Biochemist: The target is a PemK/MazF family toxin from a type II toxin-antitoxin system of Sphingomonadales.

Target sequence: MKRGDLILVREPNTPAGKPRPYVVVQRDSALDAPIRVTGCPLTSHLRGAEGQRPFVAPTAANGLRLPSEVQVDLIYTHPVERIDGVIGSLDVATMQAIDIALRRWLAL

Starting antibody Fv: VH: QVQLQQWGAGLLKPSETLSLTCAVYGGSLDGYLWSWIRQPPGKGLEWIGEITESGKTNYNPSLKSRVTMSVDTSKNQFSLKVSSVTAADTAVYFCARGQYFTGQMAVWGKGTTVTVSS VL: QSVLTQPPSASGTPGQRVSISCSGSSSNIGKFAVWWYQQLPGTAPKLLIFSNKYRPSGVPDRFSGSKSGTSASLAISGLRSEDEADYYCAAWDSSLKAVVFGTGTKVTVL

The predicted pose of the binder on its target:
Amino acid sequence: MKRGDLILVREPNTPAGKPRPYVVVQRDSALDAPIRVTGCPLTSHLRGAEGQRPFVAPTAANGLRLPSEVQVDLIYTHPVERIDGVIGSLDVATMQAIDIALRRWLAL
Amino acid sequence: QVQLQQWGAGLLKPSETLSLTCAVYGGSLDGYLWSWIRQPPGKGLEWIGEITESGKTNYNPSLKSRVTMSVDTSKNQFSLKVSSVTAADTAVYFCARGQYFTGQMAVWGKGTTVTVSS
Amino acid sequence: QSVLTQPPSASGTPGQRVSISCSGSSSNIGKFAVWWYQQLPGTAPKLLIFSNKYRPSGVPDRFSGSKSGTSASLAISGLRSEDEADYYCAAWDSSLKAVVFGTGTKVTVL
């Protein structure tokens, strides 16, 4: 598992928990046998390329079939027990857009 | 823990309508793609299509003119109809649950054998 | 029509490595992730590999997947008698807007 991976997470606080993709935004040095993983969810409800929701096209490398946006204003940390697995990874350009959007959201 | 149980008429005459139902146990219809796949005797797998709990469909272009899928959320079920069947529609038919974002199908029904007599 | 081509058969003795190729195109394997399904005789397909190389929980690590360009491969190391099955690759195809399956490979354990 590395920064930029997409993981399927069973979201907390629902007994039926639907699996949703999350992009891992936690630094790589904290991802060697992690107890918890920090990420942002993806949504297929597209609002457009605004500073808060970087667009993700489906690719062979990311495992997606649906065009998606990353909700960088929703930053969650999940226990690894809720992770069904890694489905792929985002490319460098997309992670750079996510980095810019995160810095803007967090005023860093 | 999610299980799919499927049923329907197994023997049809040419020109009849194939009708199959799949019931979902241990989970909700919401947030998944509900699929039908068929396998003619001794042949490979053919994806028929998928439906969401809201009734949005996507059908294989090779079958689209004859296929109708539906969902009944009150019964936690989804269904397949194939109209104007011929001997070429003889197959084992499977229902499956697909992941909404990726399309991967990890949960399958046991299959229903459908034979179209000539 | 199948757009993903596999060899019709492969065989090995217990403990050997068997590889199964899957050949596609730019509209499917070249653009989208690959899945592999195992189908034991008389049963439904079982998801064996997803997103090219990842295993669902409960799938042994002797099953591995890889992908290069428009081709994918499933490898079975340490072949066992219970691996005798049909194996199918699958992917989304953007031209057809459909899931496409490979032609299937029967693995025989000698």
């Amino acid at each position: 598992m590395k920064r930029g991976d997409l993981i399927l997470v069973r979201e907390p606080n629902t007994p039926a928990g639907k699996p949703r993709p999350y992009v891992v935004v936690q630094r790589d040095s904290a991802l060697d046998a992690p107890i918890r993983v920090t990420g942002c969810p993806l949504t297929s409800h597209l609002r457009g390329a605004e500073g808060q929701r970087p667009f993700v096209a489906p690719t062979a490398a990311n495992g997606l079939r649906l065009p998606s946006e990353v909700q960088v204003d929703l930053i969650y940390t999940h226990p690894v027990e809720r992770i069904d697995g890694v489905i792929g990874s985002l490319d460098v350009a997309t992670m750079q857009a996510i980095d810019i959007a995160l810095r803007r959201w967090l005023a860093l | 823990q999610v299980q799919l149980q499927q049923w329907g008429a197994g023997l049809l005459k040419p020109s009849e309508t194939l009708s199959l139902t799949c019931a979902v146990y241990g989970g909700s219809l919401d947030g998944y793609l509900w699929s039908w796949i068929r396998q003619p005797p001794g042949k490979g797998l053919e994806w028929i299509g998928e439906i969401t709990e809201s009734g949005k469909t996507n059908y294989n272009p090779s079958l689209k003119s004859r296929v109708t899928m539906s969902v009944d959320t009150s019964k936690n079920q989804f269904s397949l109809k194939v109209s104007s069947v011929t001997a070429a529609d003889t197959a084992v038919y499977f229902c499956a649950r697909g992941q909404y974002f990726t399309g991967q199908m990890a949960v399958w029904g046991k299959g229903t054998t459908v034979t179209v007599s000539s | 029509q199948s757009v993903l081509t596999q060899p019709p058969s492969a065989s090995g003795t217990p403990g050997q490595r068997v590889s199964i190729s899957c050949s596609g195109s730019s509209s499917n394997i070249g653009k989208f992730a690959v899945w592999w399904y195992q189908q034991l005789p008389g049963t439904a397909p079982k998801l064996l590999i997803f997103s090219n190389k990842y295993r669902p929980s409960g799938v042994p690590d002797r099953f591995s997947g890889s992908k290069s360009g428009t081709s994918a491969s499933l490898a079975i190391s340490g072949l066992r008698s219970e691996d005798e099955a049909d194996y199918y690759c699958a992917a989304w195809d953007s031209s057809l807007k459909a899931v496409v399956f490979g032609t299937g490979t029967k693995v025989t354990v000698l």

Structural biologist: All structures and outcomes here are computed predictions, so real binding may differ.

Biochemist: Numbering each chain sequentially, with H: and L: for the heavy and light chains and no prefix for the target, what does H:E50W do?

Structural biologist: H:Glu50 in CDR-H2 forms a salt bridge with Arg65. The mutation is predicted to destabilize the complex greatly. No reliable pose emerges, probably because tryptophan adds bulk and cannot pair with arginine's charge.

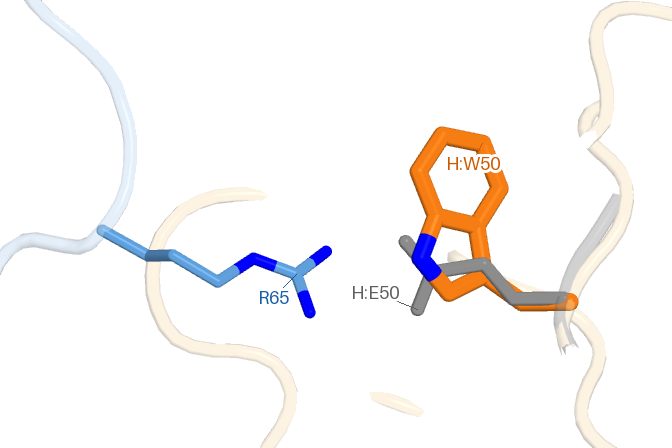
H:E50W overlaid on the baseline pose near Arg65, with the old side chain gray, the new orange and target residues blue. Throughout, dashed lines are the polar contacts of just the one model drawn; some don't hold up in repeat predictions, and the text doesn't count them.

Biochemist: What about H:G31Q?

Structural biologist: H:Gly31 in CDR-H1 just grazes Lys18. This design is predicted to bind more weakly. Its placement is uncertain, and the contacts don't explain the loss.

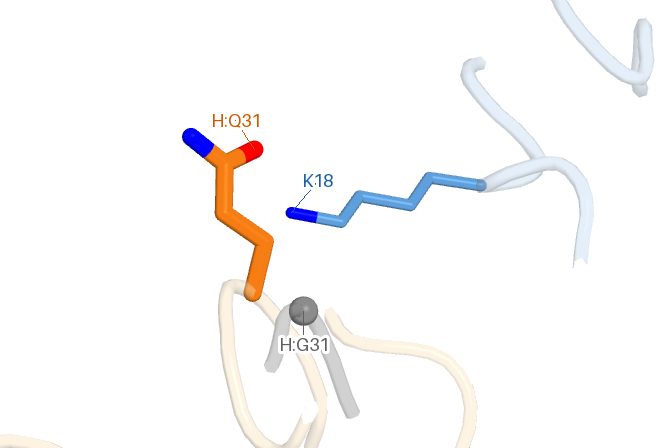
H:G31Q beside Lys18.

Biochemist: And H:G31W together with H:L33D?

Structural biologist: In CDR-H1, H:Gly31 brushes Lys18 and H:Leu33 brushes Arg65. The pair is predicted to weaken binding sharply, leaving no dependable pose. Added bulk or charge could be responsible, but their effects can't be separated.

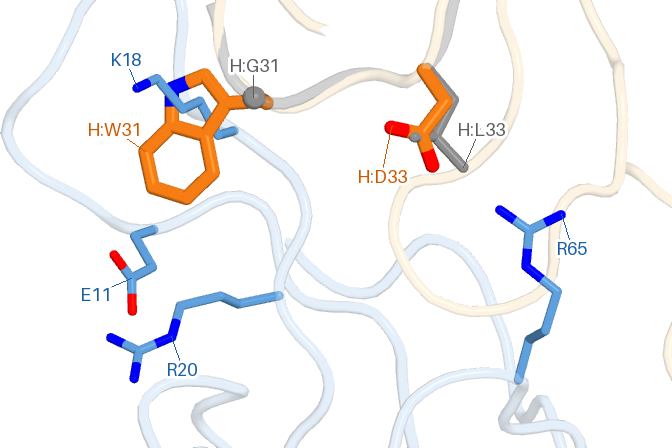
H:G31W and H:L33D overlaid on the baseline pose, with Glu11, Lys18, Arg20 and Arg65.

Biochemist: How does L:G30M with L:Y54K fare?

Structural biologist: L:Gly30 in CDR-L1 has no consistent target contact, while L:Tyr54 in CDR-L2 lies against Val86, Ile87 and Gly88. The design is predicted to bind far worse, and its new contacts are unclear. Lysine may suit that nonpolar strand poorly, though replacing the glycine could also hurt.

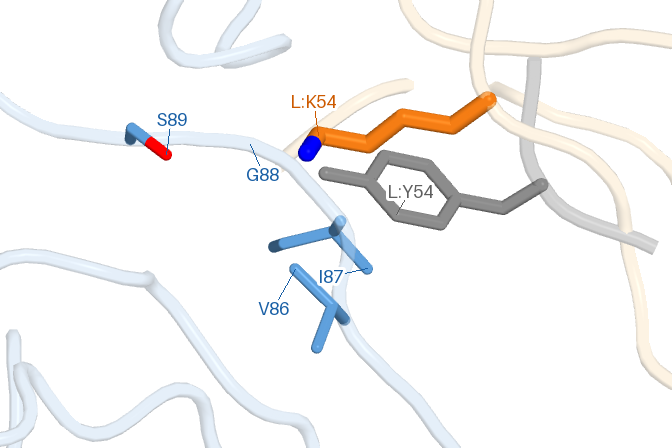
L:Y54K with Val86, Ile87, Gly88 and Ser89.

Biochemist: What happens with L:K31T?

Structural biologist: L:Lys31 in CDR-L1 shares a backbone-to-backbone hydrogen bond with Ala60. Threonine is predicted to be beneficial, and this design becomes the baseline. The bond persists, so contacts don't explain the gain; perhaps the branched side chain steadies the loop.

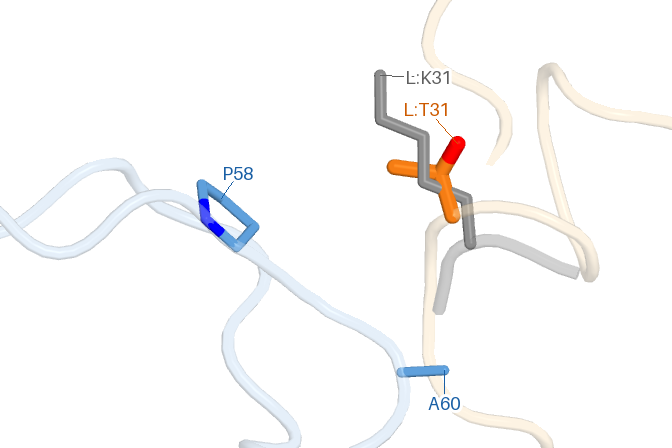
L:K31T near Pro58 and Ala60.

Biochemist: And L:S51L on that baseline?

Structural biologist: L:Ser51 in CDR-L2 hydrogen-bonds to the backbone of Ile87. Leucine is predicted to be strongly deleterious. The antibody finds no convincing position, plausibly because leucine lacks the hydroxyl and needs more room.

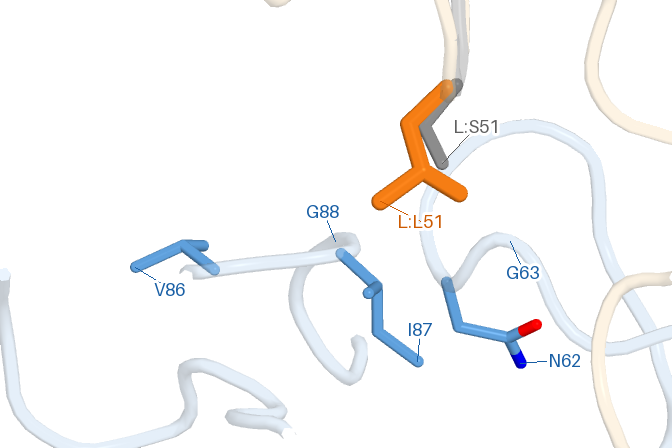
L:S51L overlaid on the baseline pose, with Asn62, Gly63, Val86, Ile87 and Gly88.

Biochemist: What about H:F101L plus L:F50W?

Structural biologist: H:Phe101 in CDR-H3 nestles against Pro21, Leu42, Thr43 and Leu64, with backbone hydrogen bonds to Arg65 and Leu66. The framework residue L:Phe50 touches Ile87. Together, the mutations are predicted to be neutral, so neither is kept.

H:Leu101 retains that packing and adds Ser44 and Leu66, but loses the Leu66 hydrogen bond. L:Trp50 covers Leu8 and Asp84 through Ile87, bonding to Val86's backbone. Nearby, H:Tyr100 trades Leu66 packing for hydrogen bonds with Ser44, and H:Thr102 reaches Leu64. Gains and losses may cancel.

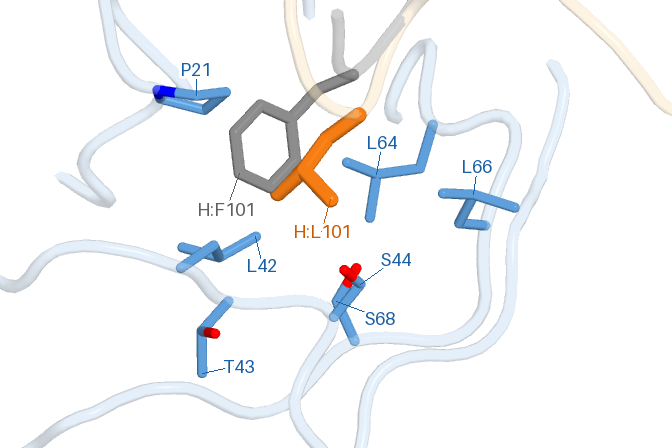
H:F101L among Pro21, Leu42, Thr43, Ser44, Leu64 and Leu66.

Biochemist: What does H:Q99M do?

Structural biologist: H:Gln99 in CDR-H3 contacts Leu8 and hydrogen-bonds to Pro19's backbone. With methionine, the antibody is predicted to bind much more weakly. It touches both residues but loses the bond, suggesting that nonpolar packing doesn't replace the amide here.

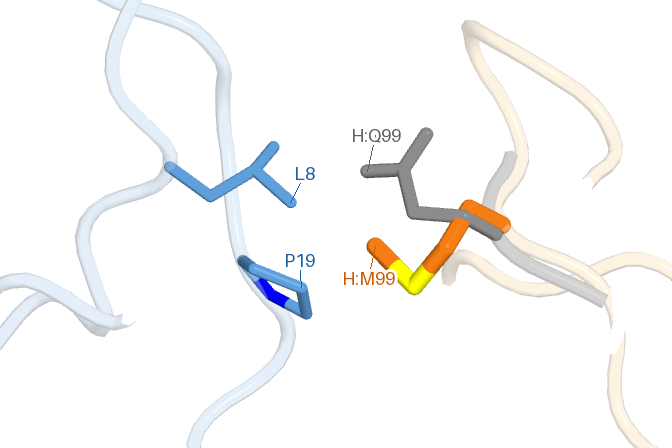
H:Q99M with Leu8 and Pro19.

Biochemist: How about H:A106D?

Structural biologist: H:Ala106 in CDR-H3 makes no lasting contact with the target. The mutation is predicted to stabilize the complex and joins the baseline. Aspartate makes none either, and H:Gln99 loses its Leu8 contact, so any benefit is presumably indirect, perhaps through loop shape or charge.

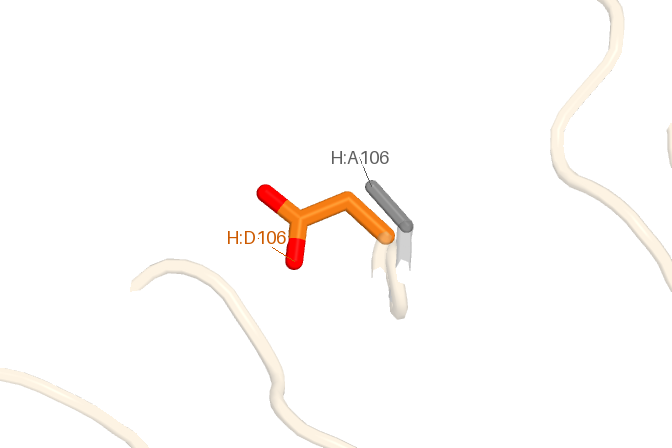
H:A106D, with no target residue close enough to draw.

Biochemist: And H:Y100F combined with L:F50V?

Structural biologist: H:Tyr100 in CDR-H3 rests on Leu66, and L:Phe50 on Ile87. This design is predicted to bind more tightly, and both mutations carry forward. H:Phe100 touches Lys18 as well as Leu66, while L:Val50 keeps Ile87. Elsewhere, H:Gln99 regains Leu8, H:Phe101 reaches Arg20 and L:Ala33 meets Ala60. Trimming these side chains may let the surfaces settle closer, though neither mutation can be credited alone.

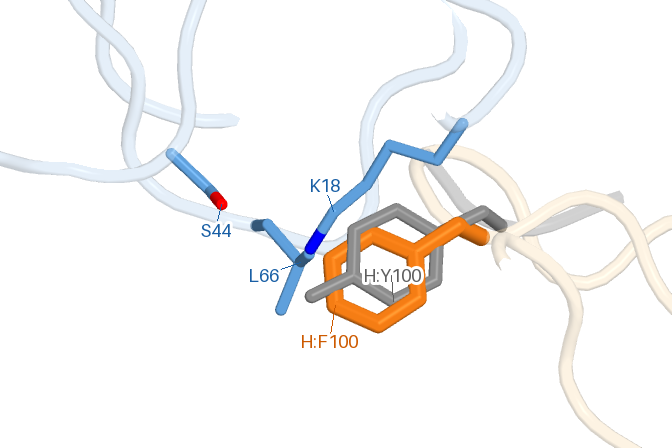
H:Y100F with Lys18, Ser44 and Leu66.

Biochemist: What comes of H:G31N?

Structural biologist: H:Gly31 now lightly touches Lys18 and Pro19. Asparagine is predicted to leave binding about the same, so the baseline stands. It leans on Lys18, apparently to little effect.

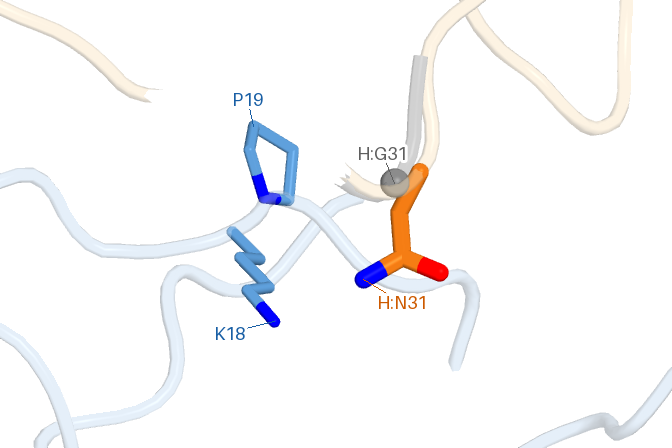
H:G31N near Lys18 and Pro19.

Biochemist: And H:G31Y?

Structural biologist: The same glycine, skimming Lys18 and Pro19, gives way to a ring. That is predicted to be neutral too, and isn't retained. Tyrosine packs against both and hydrogen-bonds to Lys18. Evidently a large residue can fit, but holding a flexible lysine may cost as much as it yields.

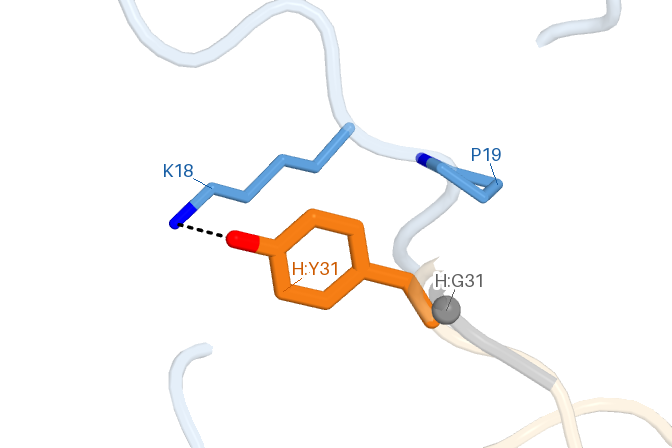
H:G31Y near Lys18 and Pro19.

Biochemist: How does L:S51W fare?

Structural biologist: The serine supplies the hydrogen bond to Ile87's backbone. Tryptophan is predicted to weaken binding severely. There is no trustworthy pose; as with leucine, I suspect crowding and the missing hydroxyl.

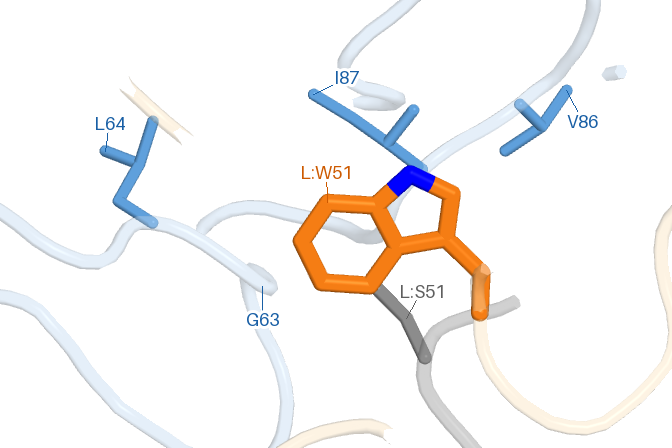
L:S51W with Gly63, Leu64, Val86 and Ile87.

Biochemist: What about L:A33W?

Structural biologist: L:Ala33 in CDR-L1 sits against Ala60. The mutation is predicted to destabilize the complex greatly. New contacts can't be assigned, but an indole probably overfills a space suited to a methyl group.

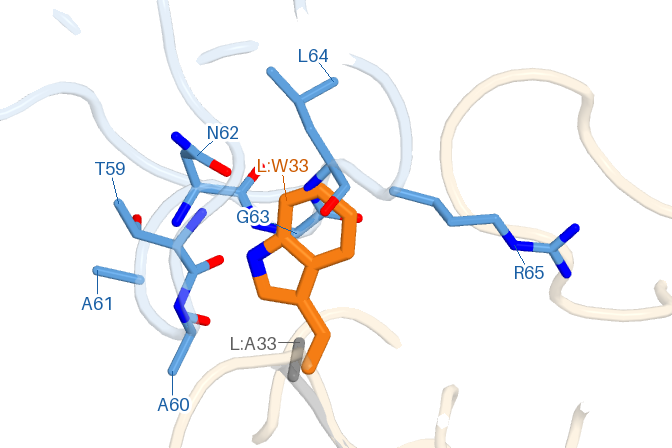
L:A33W overlaid on the baseline pose, with Thr59 through Arg65.

Biochemist: What happens with L:S51Q?

Structural biologist: Again, the serine being replaced bonds to Ile87's backbone. This design is predicted to bind far worse, with no settled pose. Glutamine can form hydrogen bonds, so polarity alone seems insufficient; all three replacements suggest that serine's small size matters.

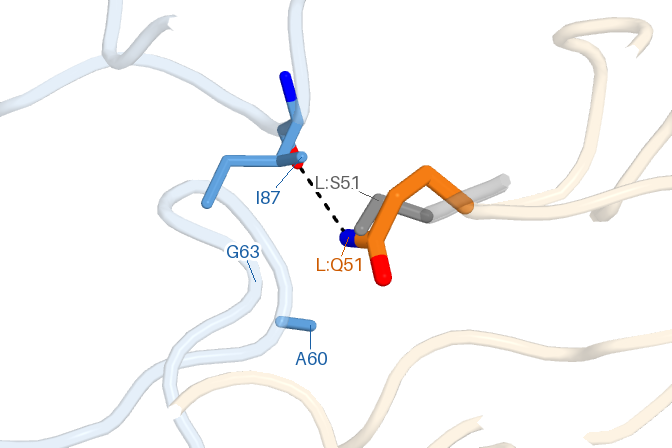
L:S51Q with Ala60, Gly63 and Ile87.

Biochemist: And H:Q99M alongside L:W92L?

Structural biologist: In this baseline, H:Gln99 touches Leu8, and L:Trp92 in CDR-L3 lies against Arg65. The combination is predicted to be highly deleterious, and its geometry is uncertain. Losing an aromatic face against arginine may hurt, but H:Q99M was already damaging alone. The baseline now lacks the Pro19 hydrogen bond, so that bond can't explain this loss.

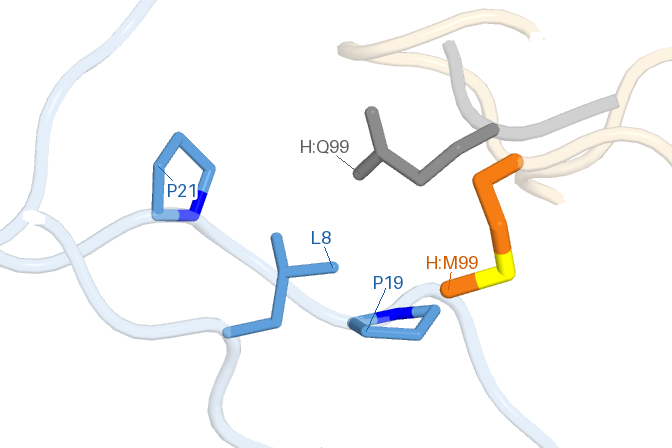
H:Q99M with Leu8, Pro19 and Pro21.

Biochemist: Which design comes out best overall?

Structural biologist: The one carrying H:Y100F, H:A106D, L:K31T and L:F50V. It has a confidently modelled interface and is predicted to bind far better than the starting antibody.

Its sequence: VH: QVQLQQWGAGLLKPSETLSLTCAVYGGSLDGYLWSWIRQPPGKGLEWIGEITESGKTNYNPSLKSRVTMSVDTSKNQFSLKVSSVTAADTAVYFCARGQFFTGQMDVWGKGTTVTVSS VL: QSVLTQPPSASGTPGQRVSISCSGSSSNIGTFAVWWYQQLPGTAPKLLIVSNKYRPSGVPDRFSGSKSGTSASLAISGLRSEDEADYYCAAWDSSLKAVVFGTGTKVTVL

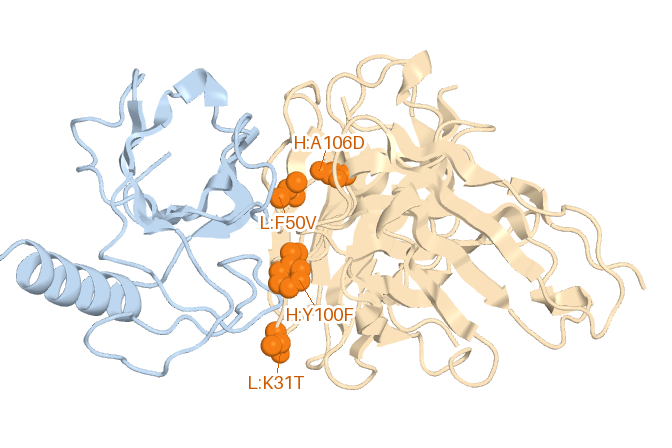
The final complex, with the target pale blue, the antibody pale orange and the mutated side chains as orange spheres.

Biochemist: So what does this target want from a binder?

Structural biologist: The predictions favor hydrophobic CDR-H3 residues: H:Phe101 against Pro21, Leu42 and Leu64, and H:Phe100 against Lys18 and Leu66. Beside them, H:Gln99 is preferred to methionine. Arg65 is best served by keeping acidic H:Glu50, with aromatic L:Trp92 alongside.

Along the Val86 to Gly88 strand, the favored arrangement has small, hydrogen-bonding L:Ser51, with L:Val50 and L:Tyr54 providing packing. Ala60 takes hydrogen bonds to its backbone from L:Thr31 and L:Asn52, next to compact L:Ala33. H:Asp106 is favored without any steady contact.

The predictions argue against enlarging L:Ser51 or putting tryptophan at H:Glu50 or L:Ala33, and they give no reward for extra contacts from replacing H:Gly31.